A helical minibinder against a ChrR-like cupin

The target is a ChrR-like cupin domain-containing protein from Cyanophyceae: MIYKDIFKQGYDYQALAWSPFREGVEIHKLYGADSGAEAALLKYEVGAKVPRHTHAGFEHIFILEGTQSDQNGTYEAGTLVINSPSTNHDVYSKDGCVVLIIWEKPVVMEN

The starting binder has 71 residues: NNLSPAEEIAEFREAIRTLRELRRQIERRVEEDPDPDSPNAQLGRIILAAIQFSIDILQAEVAAAAAREQN

Co-folded model of the target and the binder:
Amino acid sequence: MIYKDIFKQGYDYQALAWSPFREGVEIHKLYGADSGAEAALLKYEVGAKVPRHTHAGFEHIFILEGTQSDQNGTYEAGTLVINSPSTNHDVYSKDGCVVLIIWEKPVVMEN
Amino acid sequence: NNLSPAEEIAEFREAIRTLRELRRQIERRVEEDPDPDSPNAQLGRIILAAIQFSIDILQAEVAAAAAREQN
Repeated sequence: MIYKDIFKQGYDYQALAWSPFREGVEIHKLYGADSGAEAALLKYEVGAKVPRHTHAGFEHIFILEGTQSDQNGTYEAGTLVINSPSTNHDVYSKDGCVVLIIWEKPVVMEN
Repeated sequence: NNLSPAEEIAEFREAIRTLRELRRQIERRVEEDPDPDSPNAQLGRIILAAIQFSIDILQAEVAAAAAREQN
């Protein structure tokens, strides 16, 4: 499910404290629940890729800045992508992006 | 992708419960921030709006699935 134009740019995400997450991707952790659900910001550098991974639960991706692509298309800032359980995708950011990620359950990377 | 309407409803409702749990935790942190204009309070409100939008969409999906179940 893909929902466009739900956010506007204006917040200075670059000023946040960023930590390494994986090659080309940094994380700003926000919240974790006892259920294992997590909310975080991810920052992709230009040309960053994330290998194909499978979603154990719902994943909500809110494109806050820049663009992010997967096998289903390219998503601009203001887009919400909702990934259902048991789906998978690989992720690419040609121009870099900042996204809000909400995991219902932690994902397992395929490497 | 071959879920019955009842199975879809259950899946969407579980997702809504998870989002409501996170929403409550974020609401608490924003309320506890002594400066409502701080960068963290502003970020918390952006995230709350995003979560509420996801909840509203999933509630609409529950309603659509419920209509299919009755038909």

The site consists mostly of β-strands. Target L30, Y31, L41, F62, L100 and I102 form a largely hydrophobic surface, bordered by loops carrying F7, Y11, F58 and E104. Binder helix 1 runs from target F58 to Y31, and helix 2 from target Y11 to M1. All structures and effects on binding described here are computed predictions, not measurements. Each mutant carries several binder edits and is compared with the current lead, initially the starting design.

The first mutant, with L22E, R29E and S54N, ranks far worse and has no reliable pose. Binder L22 lightly contacts target Y31 and I102, where a carboxylate may be costly to bury, though the other edits could share the blame.

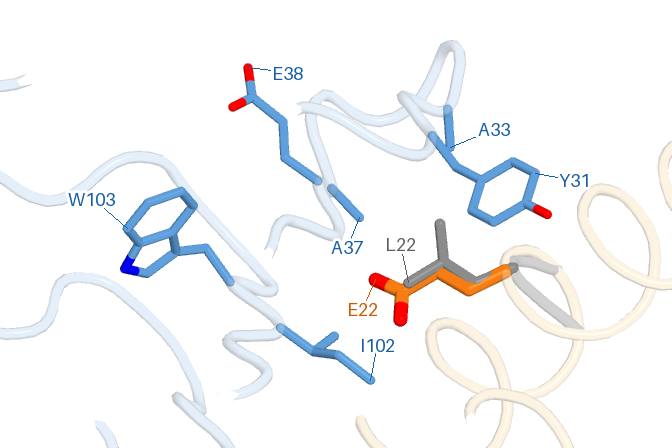
L22E is overlaid near target Y31, A37 and I102, with the old side chain gray, the new one orange and target residues blue. These views use one predicted model apiece and draw its polar contacts as dashes; the text goes by what most predictions agree on, which may be fewer bonds.

Combining R29L, L43Y and E61V gives a far poorer predicted binder. In the current lead, L43 sits among target Y11, L16 and L41. Tyrosine may be too bulky there, but the modelled complex is too uncertain to tell.

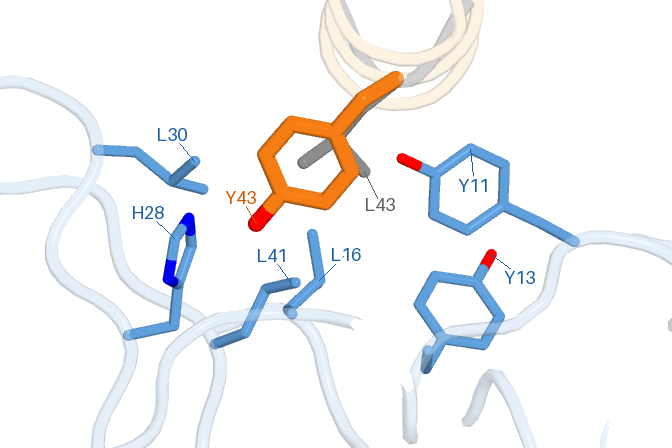
L43Y is overlaid near target Y11, L16 and L41.

For T18F, L22M and I26R, the predicted effect is strongly negative. No dependable placement emerges to explain it. One possible cost is the charge introduced where binder I26 rests against target Y31.

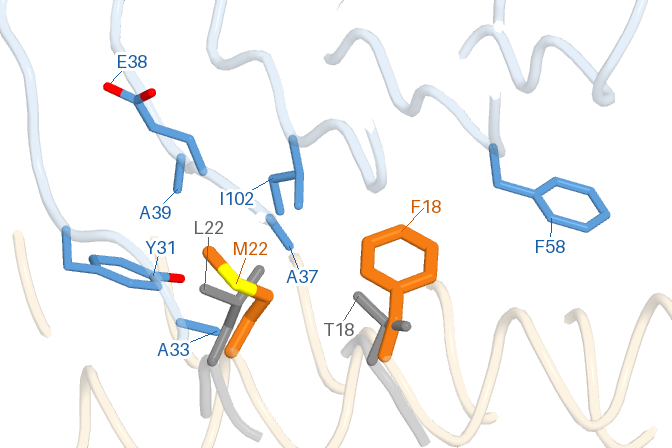
L22M and T18F appear with target Y31, A37, F58 and I102.

The mutant with R29M, L43M and L58E ranks far worse, and its position on the target is unresolved. Methionine cannot reproduce the hydrogen bond from binder R29 to the backbone of target L30, but the damage could equally come from helix 2.

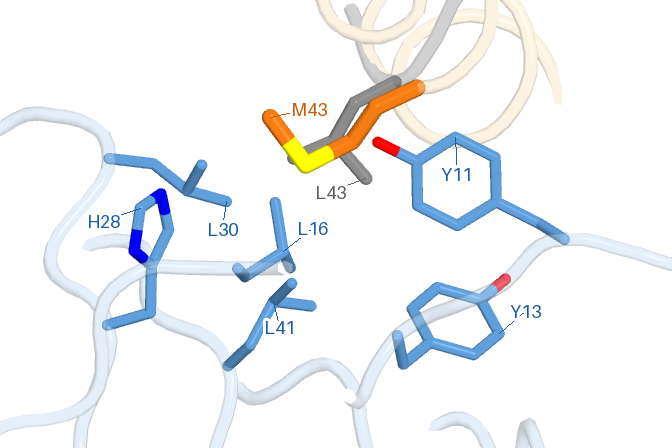
L43M is shown among target Y11, L16 and L41.

With L19M, L22F and P39M, the ranking is about unchanged, and the edits are not kept. Binder F22 lies across target Y31 to A33, A37 to A39 and I102, where leucine makes only glancing contact. Binder M19 and M39 preserve their predecessors' contacts. Losses elsewhere, including the hydrogen bond from binder R29, may offset the gain.

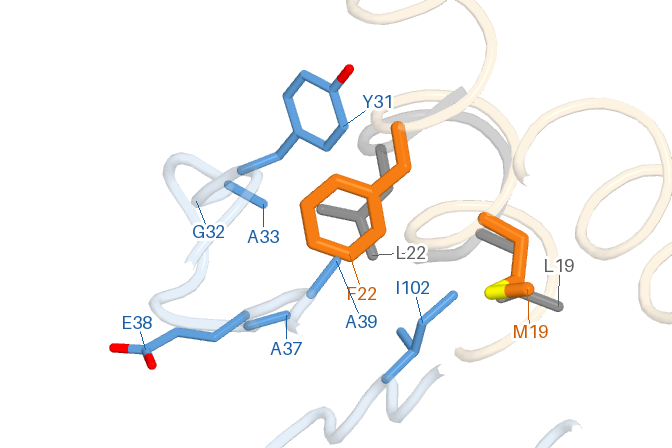
L22F and L19M appear with target Y31, A37, A39 and I102.

A mutant carrying Q25I, I26W and A50W is predicted to bind far more weakly. It yields no trustworthy pose. Binder I26 already meets target Y31, and binder A50 meets target F7 and F62, so tryptophan may overfill either space.

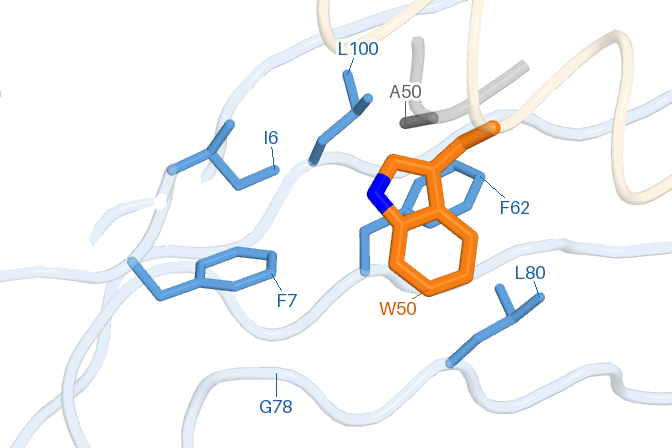
A50W is shown beside target F7, F62 and L100.

The pair E11Q and I26A ranks better and gives a new current lead. Binder Q11 retains contact with target F58 and P85. Binder A26 still touches target Y31, now joined by binder Q25 and I47, while binder R29 loses its hydrogen bond. Alanine may let its neighbours settle closer, although removing the charge at position 11 could also help.

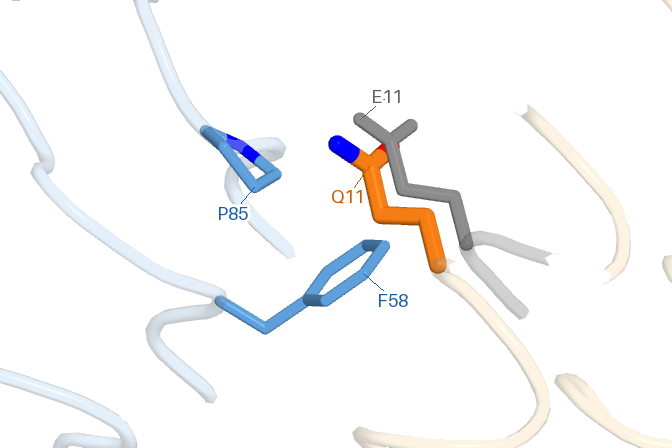
E11Q is shown beside target F58 and P85.

Introducing T18A, L22M and A26N makes a far poorer predicted binder. Binder N26 gains a hydrogen bond to target Y31, but binder M22 shifts from that ring toward target A39 and I102, and binder I47 also loses it. Binder A18 makes no lasting contact. The polar bond seems a poor exchange for packing around the tyrosine.

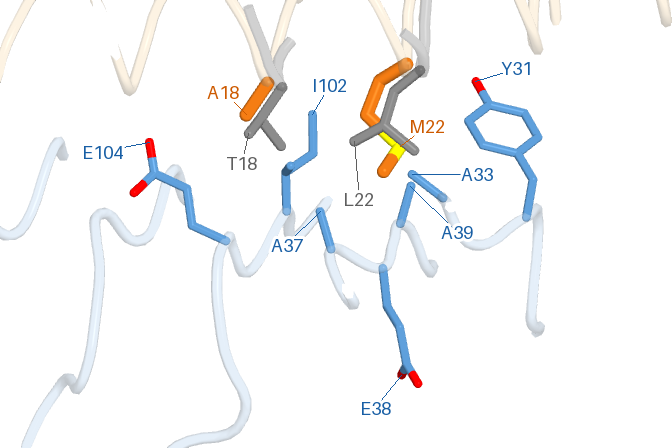
L22M and T18A appear with target Y31, A37, I102 and E104.

The predicted effect of Q25R, P39E and L43I is negative. Binder R25 gains a salt bridge with target D34, but position 39 loses its backbone hydrogen bond to target Y11, and binder I43 trades target L41 for Y13. An ion pair at the rim may not repay these changes.

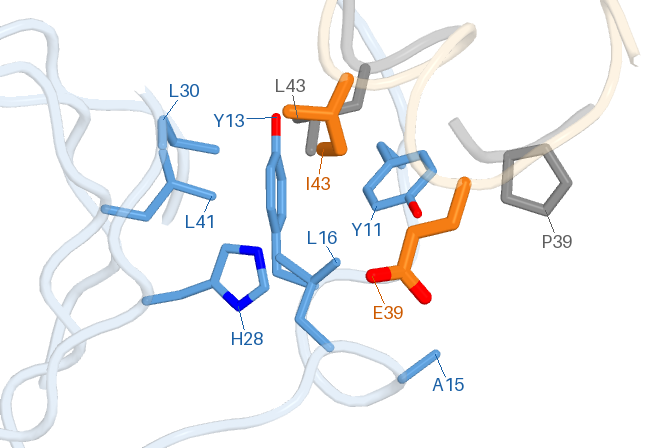
L43I and P39E appear with target Y11, Y13, L16 and L41.

With Q25E, A49D and A50L, the mutant is predicted to bind more tightly and becomes the current lead. Binder A50 reaches only target F62 in the preceding design, whereas leucine also reaches F7 and L100, plausibly filling a hydrophobic gap. Binder E25 stays against target Y31, and binder D49 has no persistent partner. Helix 1 also gains contacts, so leucine cannot take sole credit.

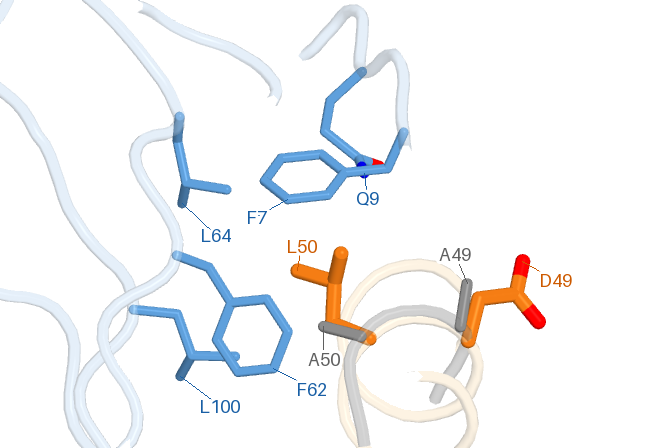
A50L and A49D appear with target F7, F62 and L100.

The combination A15G, L22F and R29E ranks better and is carried forward. Binder F22 extends to target A39 and I102 while holding Y31, as suits a broad, flat ring. Binder E29 hydrogen-bonds to target Y31, replacing arginine's bond to the backbone of target L30, and binder G15 gives up target F58. Since L22F also occurs in a neutral mutant and R29E in a much poorer one, their value probably depends on accompanying edits.

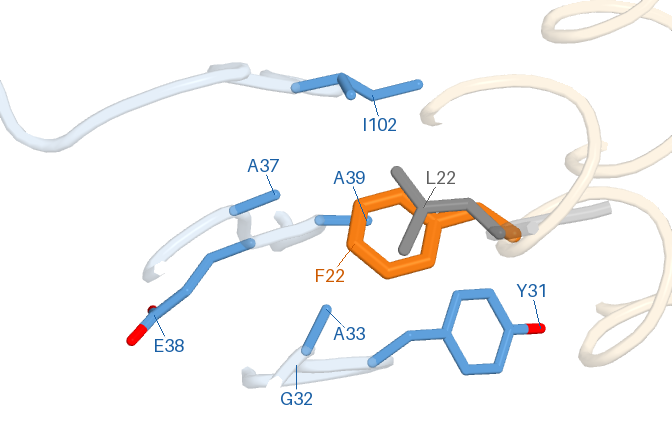
L22F is shown among target Y31, G32, A39 and I102.

Together, L43M and L58I give a poorer predicted binder. Both side chains keep the old contacts, with binder M43 adding target Y13 and binder I58 adding target I82. The contacts do not explain the decline.

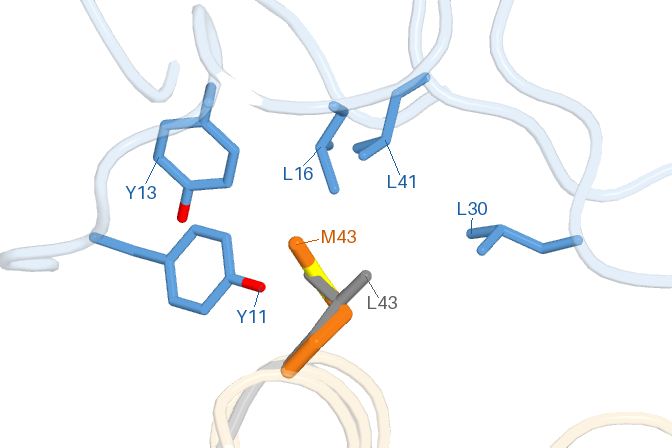
L43M appears with target Y11, Y13, L16 and L41.

For T18Y, L19N and L43M, the predicted effect is large and negative. The binder shifts, and its residue 43 leaves target Y11, L16 and L41 for L30. Binder Y18 meets target K105, while binder N19 hydrogen-bonds to target E104 in place of leucine's packing against H60 and I102. Disturbing hydrophobic anchors on both helices may be what moves the binder.

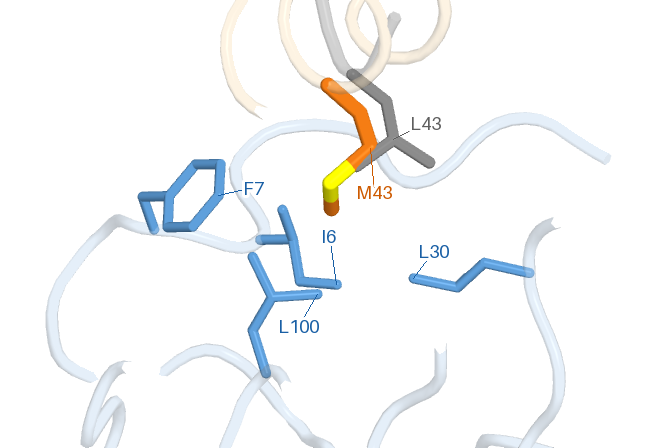
L43M is shown in superposed binders near target I6, F7, L30 and L100.

The mutant with L19F, L43S and I47F ranks far worse and cannot be placed with confidence. Serine is probably too small and polar to replace binder L43 against target Y11, L16 and L41, but its effect cannot be separated from those of the new rings.

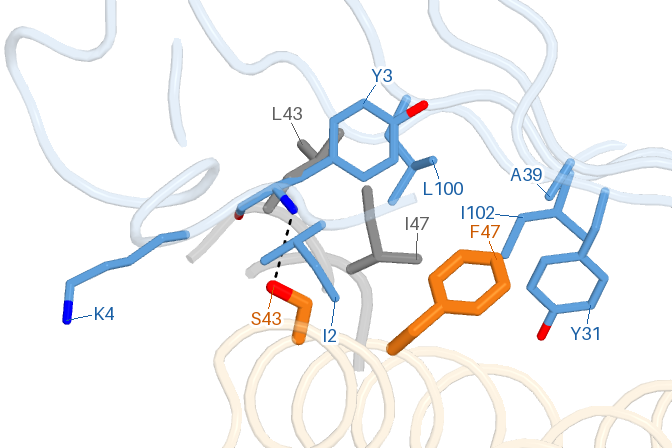
I47F and L43S appear with target Y31, A39, L100 and I102.

Making Q11L, Q42I and F53L has little predicted effect, so the current lead stands. Binder positions 11 and 42 keep their partners, suggesting that they accept polar and nonpolar side chains alike. Binder L53 adds target L80 to I6 and F7, while binder I51 loses target I102.

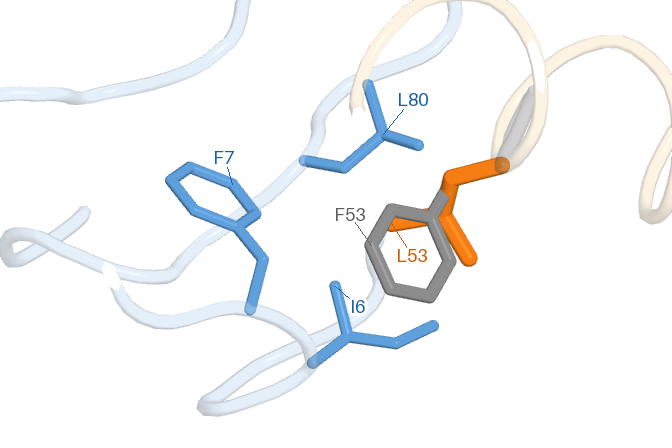
F53L is shown beside target I6, F7 and L80.

A mutant with F12K, E21Y and E29K ranks about level and is set aside. Binder K12 still lies against target F58, presumably through its aliphatic stem. Binder Y21 settles on target A33, while binder K29 loses glutamate's hydrogen bond to target Y31, which therefore seems dispensable.

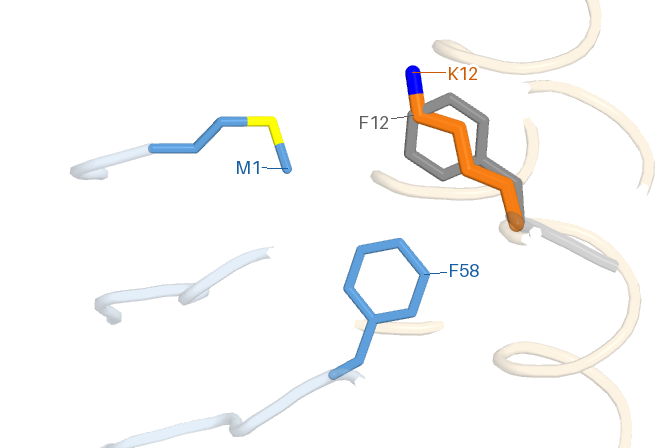
F12K is shown beside target M1 and F58.

The edits E31R, I47F and F53I produce a better predicted binder and are kept. Binder F47 retains target L30 and L100 and adds Y31, A39 and I102. Binder I53 keeps target I6 but loses F7, and binder R31 makes no stable contact. Fuller coverage of the hydrophobic strands is the likeliest explanation, which suggests that the earlier mutant containing I47F suffers from its other edits.

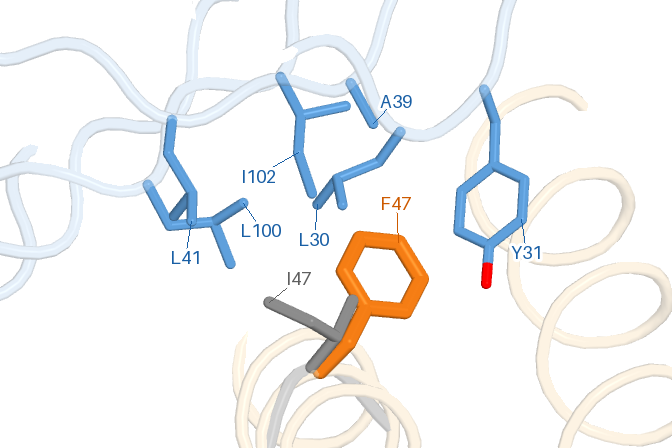
I47F is shown among target L30, Y31, A39, L100 and I102.

This mutant is the best overall and ranks far better than the start, with a confidently predicted interface. It carries E11Q, A15G, L22F, Q25E, I26A, R29E, E31R, I47F, A49D, A50L and F53I: NNLSPAEEIAQFREGIRTLREFRREAEREVREDPDPDSPNAQLGRIFLDLIQISIDILQAEVAAAAAREQN

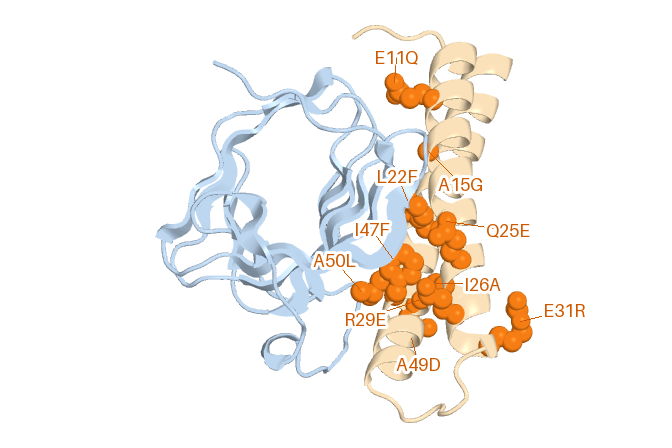
The final complex shows the target in pale blue, the binder in pale orange and the changed side chains as orange spheres.

The predictions favor a binder that covers the target's strands with well-fitted hydrophobic side chains, although no edit is tested alone. Phenylalanines at binder positions 22 and 47 span target Y31, A39 and I102. Leucine suits position 50 against target F7, F62 and L100, position 19 against target H60 and I102, and position 43 against target Y11, L16 and L41. Alanine at position 26 fits beside target Y31, and binder P39 and S54 supply hydrogen bonds to target Y11 and H60, the former through its backbone. Binder positions 11, 12, 29, 42 and 53 appear more tolerant.

The predictions argue against replacing binder L43, since every mutant that does so ranks lower. They also disfavor mutants with glutamate or methionine at 22, asparagine or phenylalanine at 19, arginine, tryptophan or asparagine at 26, or tryptophan at 50. They favor preserving the hydrophobic packing over adding a hydrogen bond or salt bridge at its expense.